The starting design is a 74-residue helical minibinder that lays its first two helices against a hydrogenase maturation protease from the Parcubacteria group. All structures here are models, so every effect on binding is a prediction and not a measurement.

Target sequence, possibly one domain of the full protein: MDVWIFGNPDLPEDALPLRLFNKLKKAFPHITFLFQDPLDEWDLPEKIIMIDTVKGIDAVSEFTSLEQFQAAPHVTMHDFDLGAQLAFLQKLGKLPKFVLIGVPDTLSEDRALEQVSAMLRRYVP

Starting binder: SNVIETMRKFFDMFIRHVEENPDADVDELEDILEDLIDMLRPHVKSPEEEEEFDRMVEEVREVLKKRREKERRQ

A model of the two together, with the target as the first chain:
Amino acid sequence: MDVWIFGNPDLPEDALPLRLFNKLKKAFPHITFLFQDPLDEWDLPEKIIMIDTVKGIDAVSEFTSLEQFQAAPHVTMHDFDLGAQLAFLQKLGKLPKFVLIGVPDTLSEDRALEQVSAMLRRYVP
Amino acid sequence: SNVIETMRKFFDMFIRHVEENPDADVDELEDILEDLIDMLRPHVKSPEEEEEFDRMVEEVREVLKKRREKERRQ
Repeated sequence: MDVWIFGNPDLPEDALPLRLFNKLKKAFPHITFLFQDPLDEWDLPEKIIMIDTVKGIDAVSEFTSLEQFQAAPHVTMHDFDLGAQLAFLQKLGKLPKFVLIGVPDTLSEDRALEQVSAMLRRYVP
Repeated sequence: SNVIETMRKFFDMFIRHVEENPDADVDELEDILEDLIDMLRPHVKSPEEEEEFDRMVEEVREVLKKRREKERRQ
């Protein structure tokens, strides 16, 4: 199962996703991690785990449907809303089964790593 | 700009979807296009970007127009 981490490495304010990506690769060497811009062309598997930063939450949170994600009080940190992108893929019949792990943009790197790692162990032993 | 290049990728994805689904309802395809336009338009910031965005929208609308005309002949 692939784990996709969204972020833009060219933006200084978006440093948390890249630092998290590098540390998760070390912590889970048996998992394939991909660092993606949400707007890049996607060659999606049947099931994916996505990690993205989210405003308006205070702890790492799990979203397993588009409806659940769209109902939450949050805004992604990217130029284009990930929720809108997922809705577009769904309309095209290209949205896979997914788990989205939302990371608060207010967490320290160490706290984010700890909570994301705990969440990943539920899905990828 | 990187924004315009990204919008081009979405419009190209839509065009490919239209081409891959010759039996799709054109009215449904137009609804999907309008949703895509609504998703992208808030990210258009400058007059130059607006001009490029409008050109991309017109291109995609022409694709659907040709699809609709082809269906009338059948």

From helix 1, Thr6 and Met7 rest on target Phe80, Phe10 lies against target Leu39, Gln85 and Phe88, Met13 meets target Phe88, Leu89 and Leu92, and His17 also reaches that Leu92. Binder Lys9 forms a salt bridge with target Asp40. From helix 2, Asp35 pairs with target Lys91, Leu36 covers target Phe88, and Met39 sits on target Ala84. Binder Leu40 and His43 gather around target Phe80, with the histidine also hydrogen-bonding to the backbone of target Asp79. Each variant is made from, and compared with, the best design so far, called the parent.

V3I/L36R is strongly disfavored by the calculation. In the parent, binder Val3 only grazes target Phe80, while Leu36 lies on target Phe88. The variant has no reliably modeled placement, so its contacts cannot be read. A charged arginine in place of a leucine that covers an aromatic ring is the likelier problem, though the swaps come together.

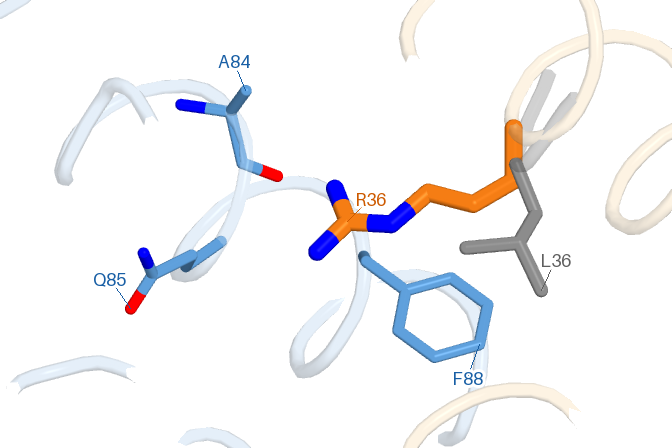
L36R near target Ala84, Gln85 and Phe88, with the variant overlaid on the parent's placement, the old side chain gray, the new one orange and target residues blue. Only one of the repeated predictions is pictured each time, with dashes for its possible hydrogen bonds; only those that persist from model to model count as bonds in the text.

With T6S/M39L, the calculation sees little difference, and the parent stays. Binder Ser6 keeps the threonine's contact with target Phe80. The new leucine on helix 2 only brushes target Ala84 and Phe88, where the longer methionine sat against Ala84, and binder Phe10 picks up target Phe80. These small changes may offset one another.

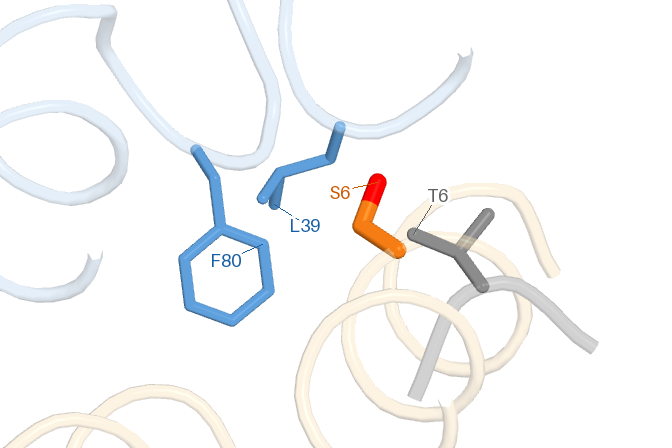
T6S beside target Leu39 and Phe80.

L40F also comes out about level and is not kept. Binder Leu40 lay on target Phe80, but the bulkier phenylalanine just skims target Leu39, and the binder shifts. Binder Thr6 trades target Phe80 for a hydrogen bond to the backbone of target Leu39, binder Phe14 replaces Met13 on target Phe88, and binder Met39 reaches target Gln85. The salt bridge from binder Lys9 to target Asp40 is lost. The ring appears to be accommodated by rearrangement, with no net gain.

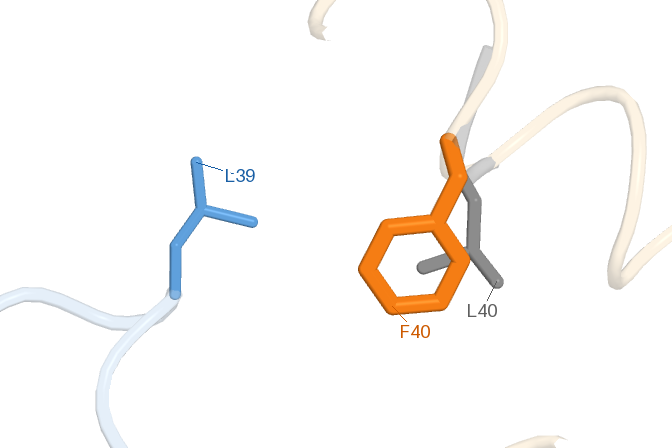
L40F with target Leu39, the parent binder overlaid on the variant's placement.

The calculation favors T6S/M13Q, which becomes the parent. Binder Ser6 again stays on target Phe80. On helix 1, Gln13 gives up the methionine's contacts with target Leu89 and Leu92, but holds on to Phe88 and adds a hydrogen bond to Gln85. Binder Phe10 also gains target Ala84. Glutamine plausibly suits this spot because its stem can lie against a ring while its amide finds a polar partner, although neither swap is tested alone.

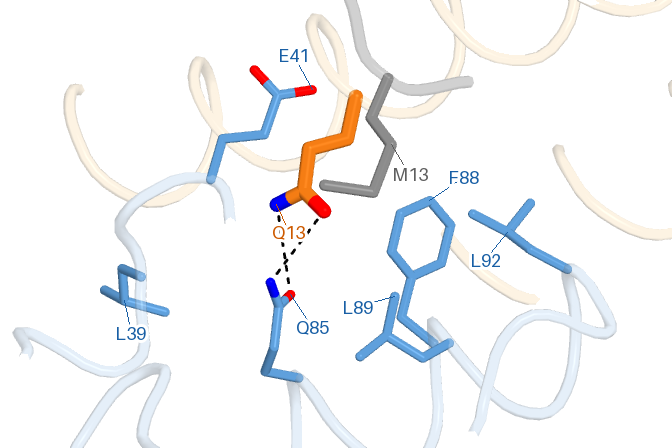
M13Q among target Leu39, Glu41, Gln85, Phe88, Leu89 and Leu92.

R16N/D35N is disfavored. In the parent, binder Arg16 on helix 1 makes a salt bridge with target Glu41, and binder Asp35 makes one with target Lys91. Asn16 has no lasting contact, and Asn35 hardly reaches the lysine. Losing both charge pairs is a reasonable explanation, but the cost cannot be divided between them.

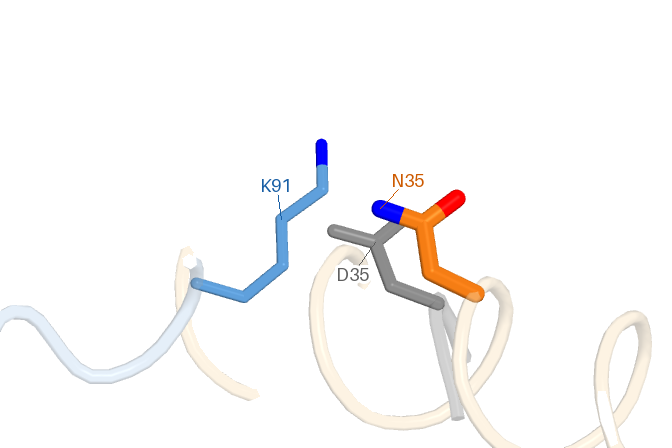
D35N next to target Lys91.

D35E, too, is disfavored by the calculation. Binder Glu35 lies against target Lys91 and forms a salt bridge with it, just as the aspartate does, so the contacts do not explain the result. Keeping the negative charge is evidently not enough to match aspartate here.

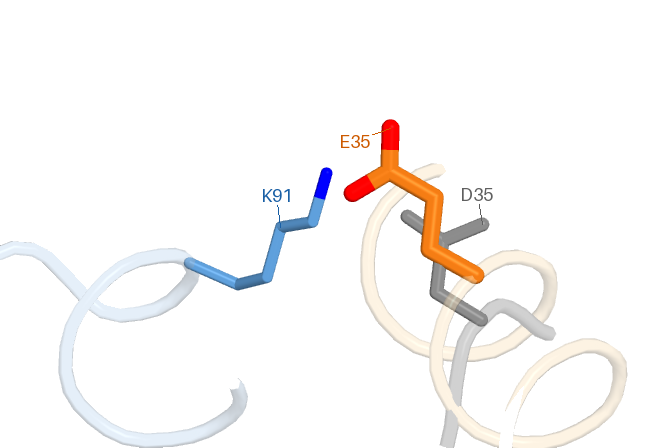
D35E next to target Lys91.

F10L is favored and is carried forward. In the parent, the ring of binder Phe10 touches target Leu39, Phe80, Ala84, Gln85 and Phe88. Leucine keeps only Leu39 and Phe88, and binder Leu40 loses its contact with target Phe80. The predicted gain thus comes with a smaller set of contacts. One inference is that leucine fits this central space more comfortably than a rigid ring while remaining hydrophobic.

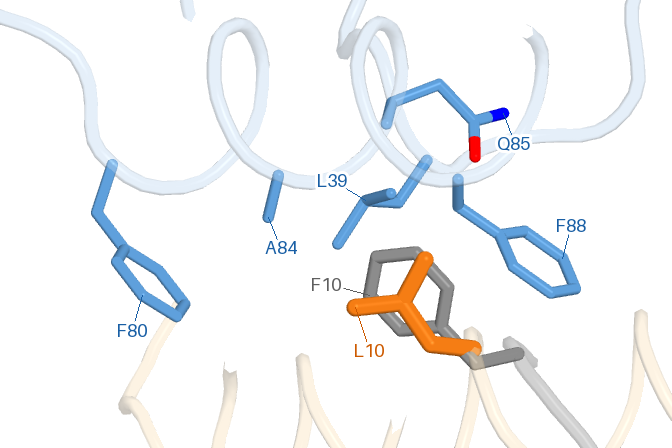
F10L among target Leu39, Phe80, Ala84, Gln85 and Phe88.

R73N leaves the prediction essentially unchanged and is dropped. The position is at the end of binder helix 3, where neither arginine nor asparagine makes a persistent contact with the target.

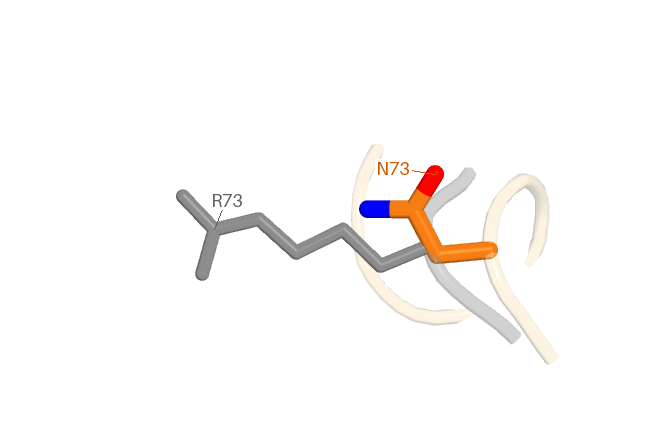
R73N, with no target residue near enough to be drawn.

The calculation strongly disfavors L10E/E20Q. The variant cannot be placed on the target with confidence. In the parent, binder Glu20 has no stable contact, whereas Leu10 sits against target Leu39 and Phe88. Suspicion falls mainly on the new glutamate, since burying a carboxylate among nonpolar side chains strips away its water and offers little in return.

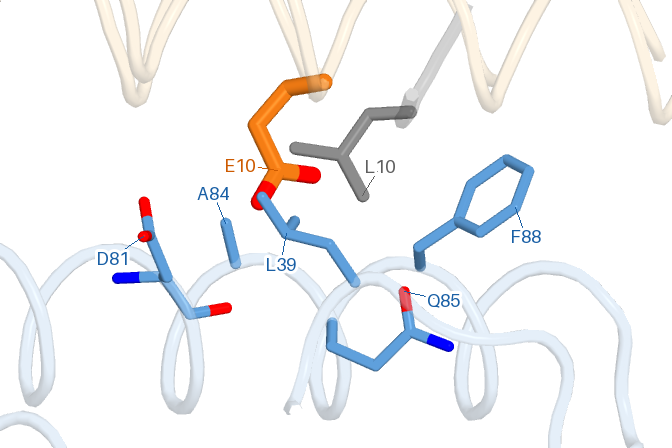
L10E with target Leu39, Asp81, Ala84, Gln85 and Phe88.

H17M/D35N is heavily disfavored as well, and it yields no dependable model of the complex. In the parent, binder His17 rests on target Leu92 and hydrogen-bonds to target Lys94, while binder Asp35 pairs with target Lys91. Methionine cannot be expected to replace that hydrogen bond, and asparagine lacks the charge for the salt bridge. Weakening neighboring attachments together may be the cause. Both variants containing D35N fare poorly, but each carries another swap.

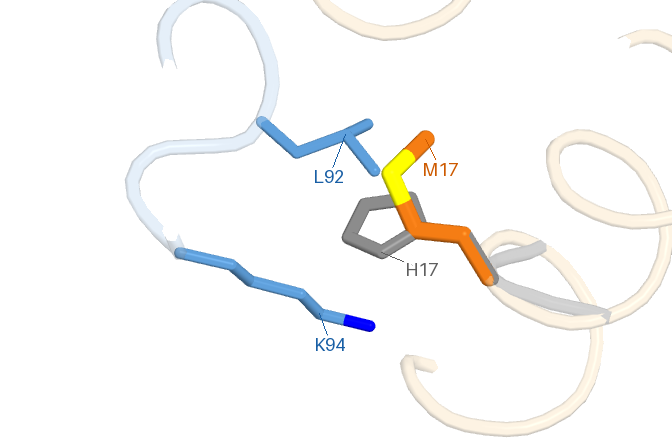
H17M near target Leu92 and Lys94, with the variant overlaid on the parent's placement.

V3I/M7A is favored by the calculation and takes over as parent. Near the start of helix 1, Ile3 lies on target Phe80, as Val3 does in the outgoing parent. Binder Met7 has by now lost steady contact with the target, and alanine makes none either. The new contacts are on helix 2, where Ile32 meets target Lys91 and Leu40 returns to target Phe80. A slightly larger residue at position 3 and a smaller one at 7 may let the helices settle better, though neither can be credited alone. The presence of V3I here also supports L36R as the main liability in the earlier pair.

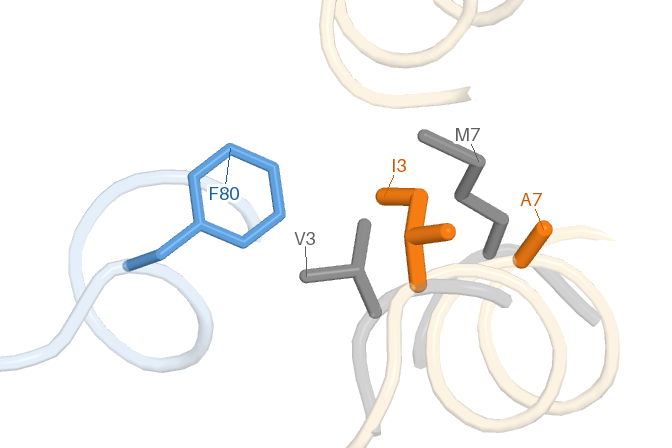
V3I and M7A with target Phe80.

Q13M/H43G is disfavored by a wide margin. In the parent, binder Gln13 hydrogen-bonds to target Gln85 and to the backbone of target Leu39, besides lying on target Phe88. The restored methionine keeps only the Phe88 contact. Glycine at binder position 43 removes the ring that rested on target Phe80 and may also loosen the end of helix 2. Binder Lys9 loses its salt bridge, which in this parent is with target Asp37. The outcome agrees with a preference for glutamine at 13, but the glycine could account for much of it.

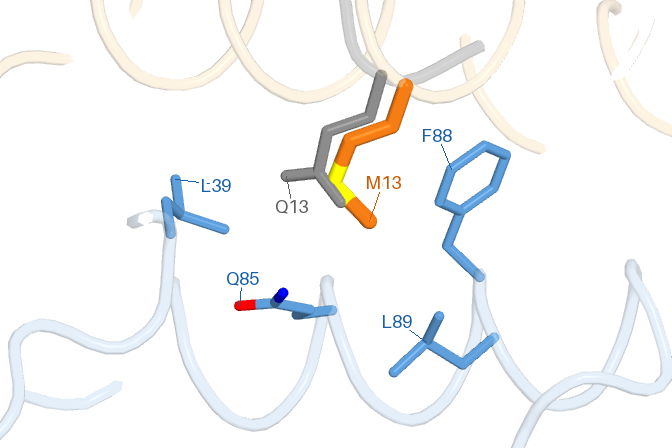
Q13M with target Leu39, Gln85, Phe88 and Leu89.

For E20Y/L40R, the calculation is strongly unfavorable, and no trustworthy binding arrangement emerges. The parent's Glu20 only brushes target Lys94, while its Leu40 lies on target Phe80. Position 40 tolerated a nonpolar phenylalanine earlier, so putting a charge into this hydrophobic cluster is the more likely cause. A contribution from the tyrosine cannot be excluded.

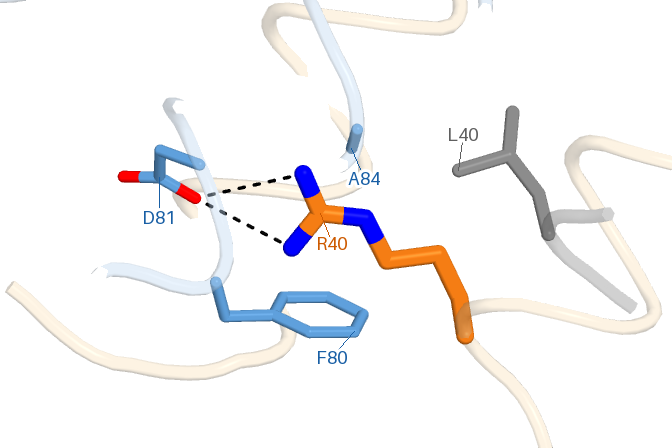
L40R near target Phe80, Asp81 and Ala84.

K9E/Q13E is strongly disfavored. Binder Lys9 had paired with target Asp37 and leaned on target Leu39, and binder Gln13 had engaged target Leu39, Gln85 and Phe88. Neither glutamate holds any steady contact, and the salt bridge from binder Arg16 to target Glu41 disappears too. This side of helix 1 faces a target loop carrying Asp37, Asp40 and Glu41, which would be expected to repel added negative charge. Glutamate also cannot donate a hydrogen bond to a backbone carbonyl as glutamine can.

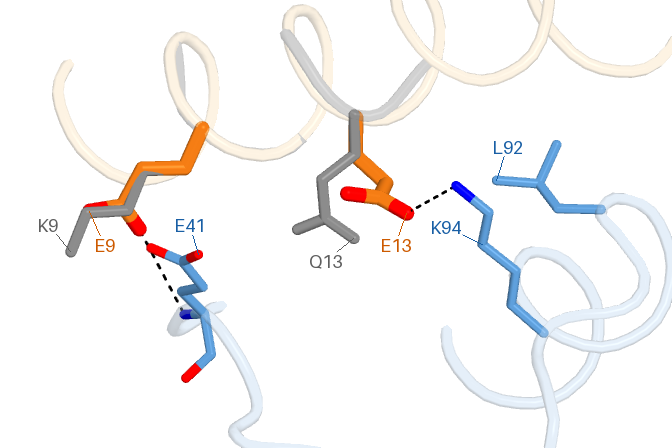
Q13E and K9E with target Glu41, Leu92 and Lys94, the parent binder overlaid on the variant's placement.

The calculation comes down heavily against L10F/H17R. The restored binder Phe10 touches target Leu39, Ala84 and Gln85 but misses Phe88, which leucine reached. Binder Arg17 forms a salt bridge with target Asp43 and lies on target Phe88 and Leu92, yet it puts a positive charge near target Lys94, where histidine had a hydrogen bond. Elsewhere, binder Gln13 gains target Glu41 and binder Ile32 gains target Phe88, but binder Glu20 comes close to the like-charged Glu41. Binder Ile3 leaves target Phe80, and binder Lys9 parts from target Asp37. The new contacts apparently fail to offset the repulsions and losses, and either swap may contribute.

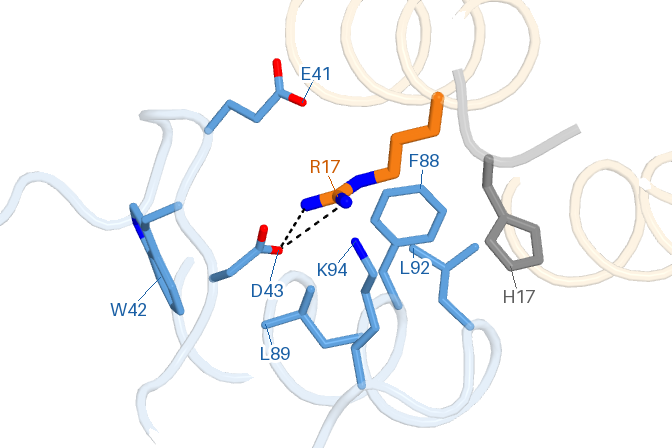
H17R among target Glu41, Trp42, Asp43, Phe88, Leu89, Leu92 and Lys94.

L10V is disfavored. Binder Leu10 sits firmly against target Leu39 and Phe88, while the shorter valine scarcely reaches either and is also less suited to a helix. Taken with F10L, this suggests a preferred size at the position, with valine too small and phenylalanine larger than is useful.

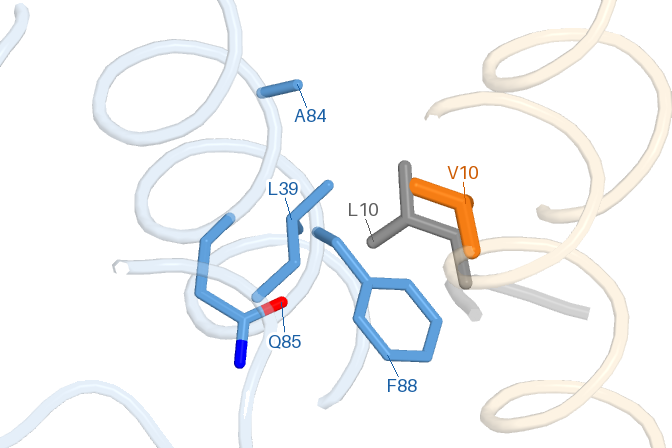
L10V with target Leu39, Ala84, Gln85 and Phe88.

H17F/D31K is neither favored nor disfavored, so the parent is retained. Binder Phe17 lies on target Leu92 and Lys94 as histidine does, but without the hydrogen bond to the lysine. Position 31 on binder helix 2 makes no lasting contact as either aspartate or lysine. An uncharged ring seems sufficient at 17, and the hydrogen bond appears dispensable when that packing is kept.

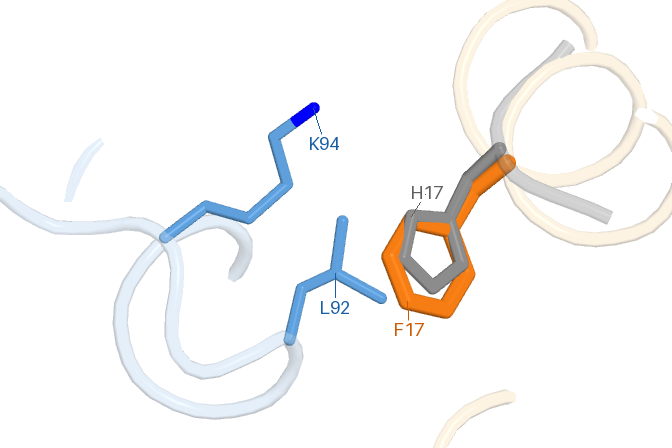
H17F against target Leu92 and Lys94.

The best design overall is the V3I/M7A variant, which carries V3I/T6S/M7A/F10L/M13Q relative to the start. The calculation favors it far above the starting design and models its interface with confidence. All its swaps lie in helix 1. In this model, binder Ser1 and Ser6 also hydrogen-bond to target Asp81, and binder Phe14 lies on target Phe88.

Final binder: SNIIESARKLFDQFIRHVEENPDADVDELEDILEDLIDMLRPHVKSPEEEEEFDRMVEEVREVLKKRREKERRQ

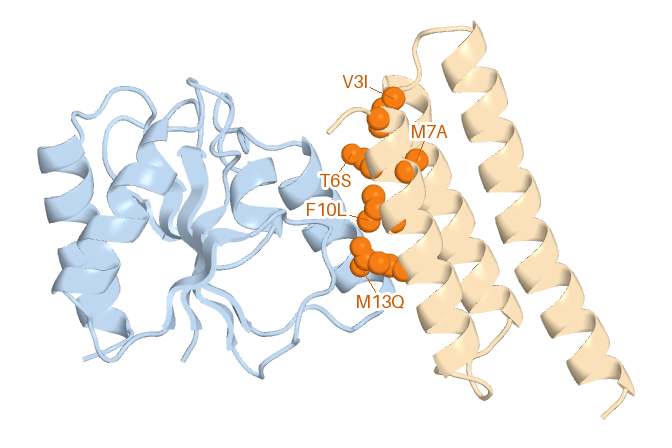
The whole final complex, with the target pale blue, the binder pale orange and the side chains that differ from the start shown as orange spheres.

Against this target, the predictions favor a nonpolar center with well-matched polar groups around it. Target Leu39 and Phe88 are best met by leucine at binder position 10, with Phe14 and Leu36 also covering Phe88. Target Phe80 is surrounded by binder Ile3, Leu40 and His43, with a small residue at 7 in the favored combination. Binder position 13 suits a neutral amide that can reach both target Gln85 and the backbone of target Leu39, and position 17 suits histidine or phenylalanine against target Leu92 and Lys94. At the edges, the favored designs keep binder Lys9 and Arg16 facing the target's acidic loop, and aspartate at binder position 35 facing target Lys91.

The predictions argue against valine or phenylalanine at binder position 10 and glutamate at 35. On the less certain evidence of paired swaps, they also argue against charges at 10, 36 or 40, acids at 9 and 13, arginine at 17, glycine at 43, and removing the salt bridges at 16 and 35.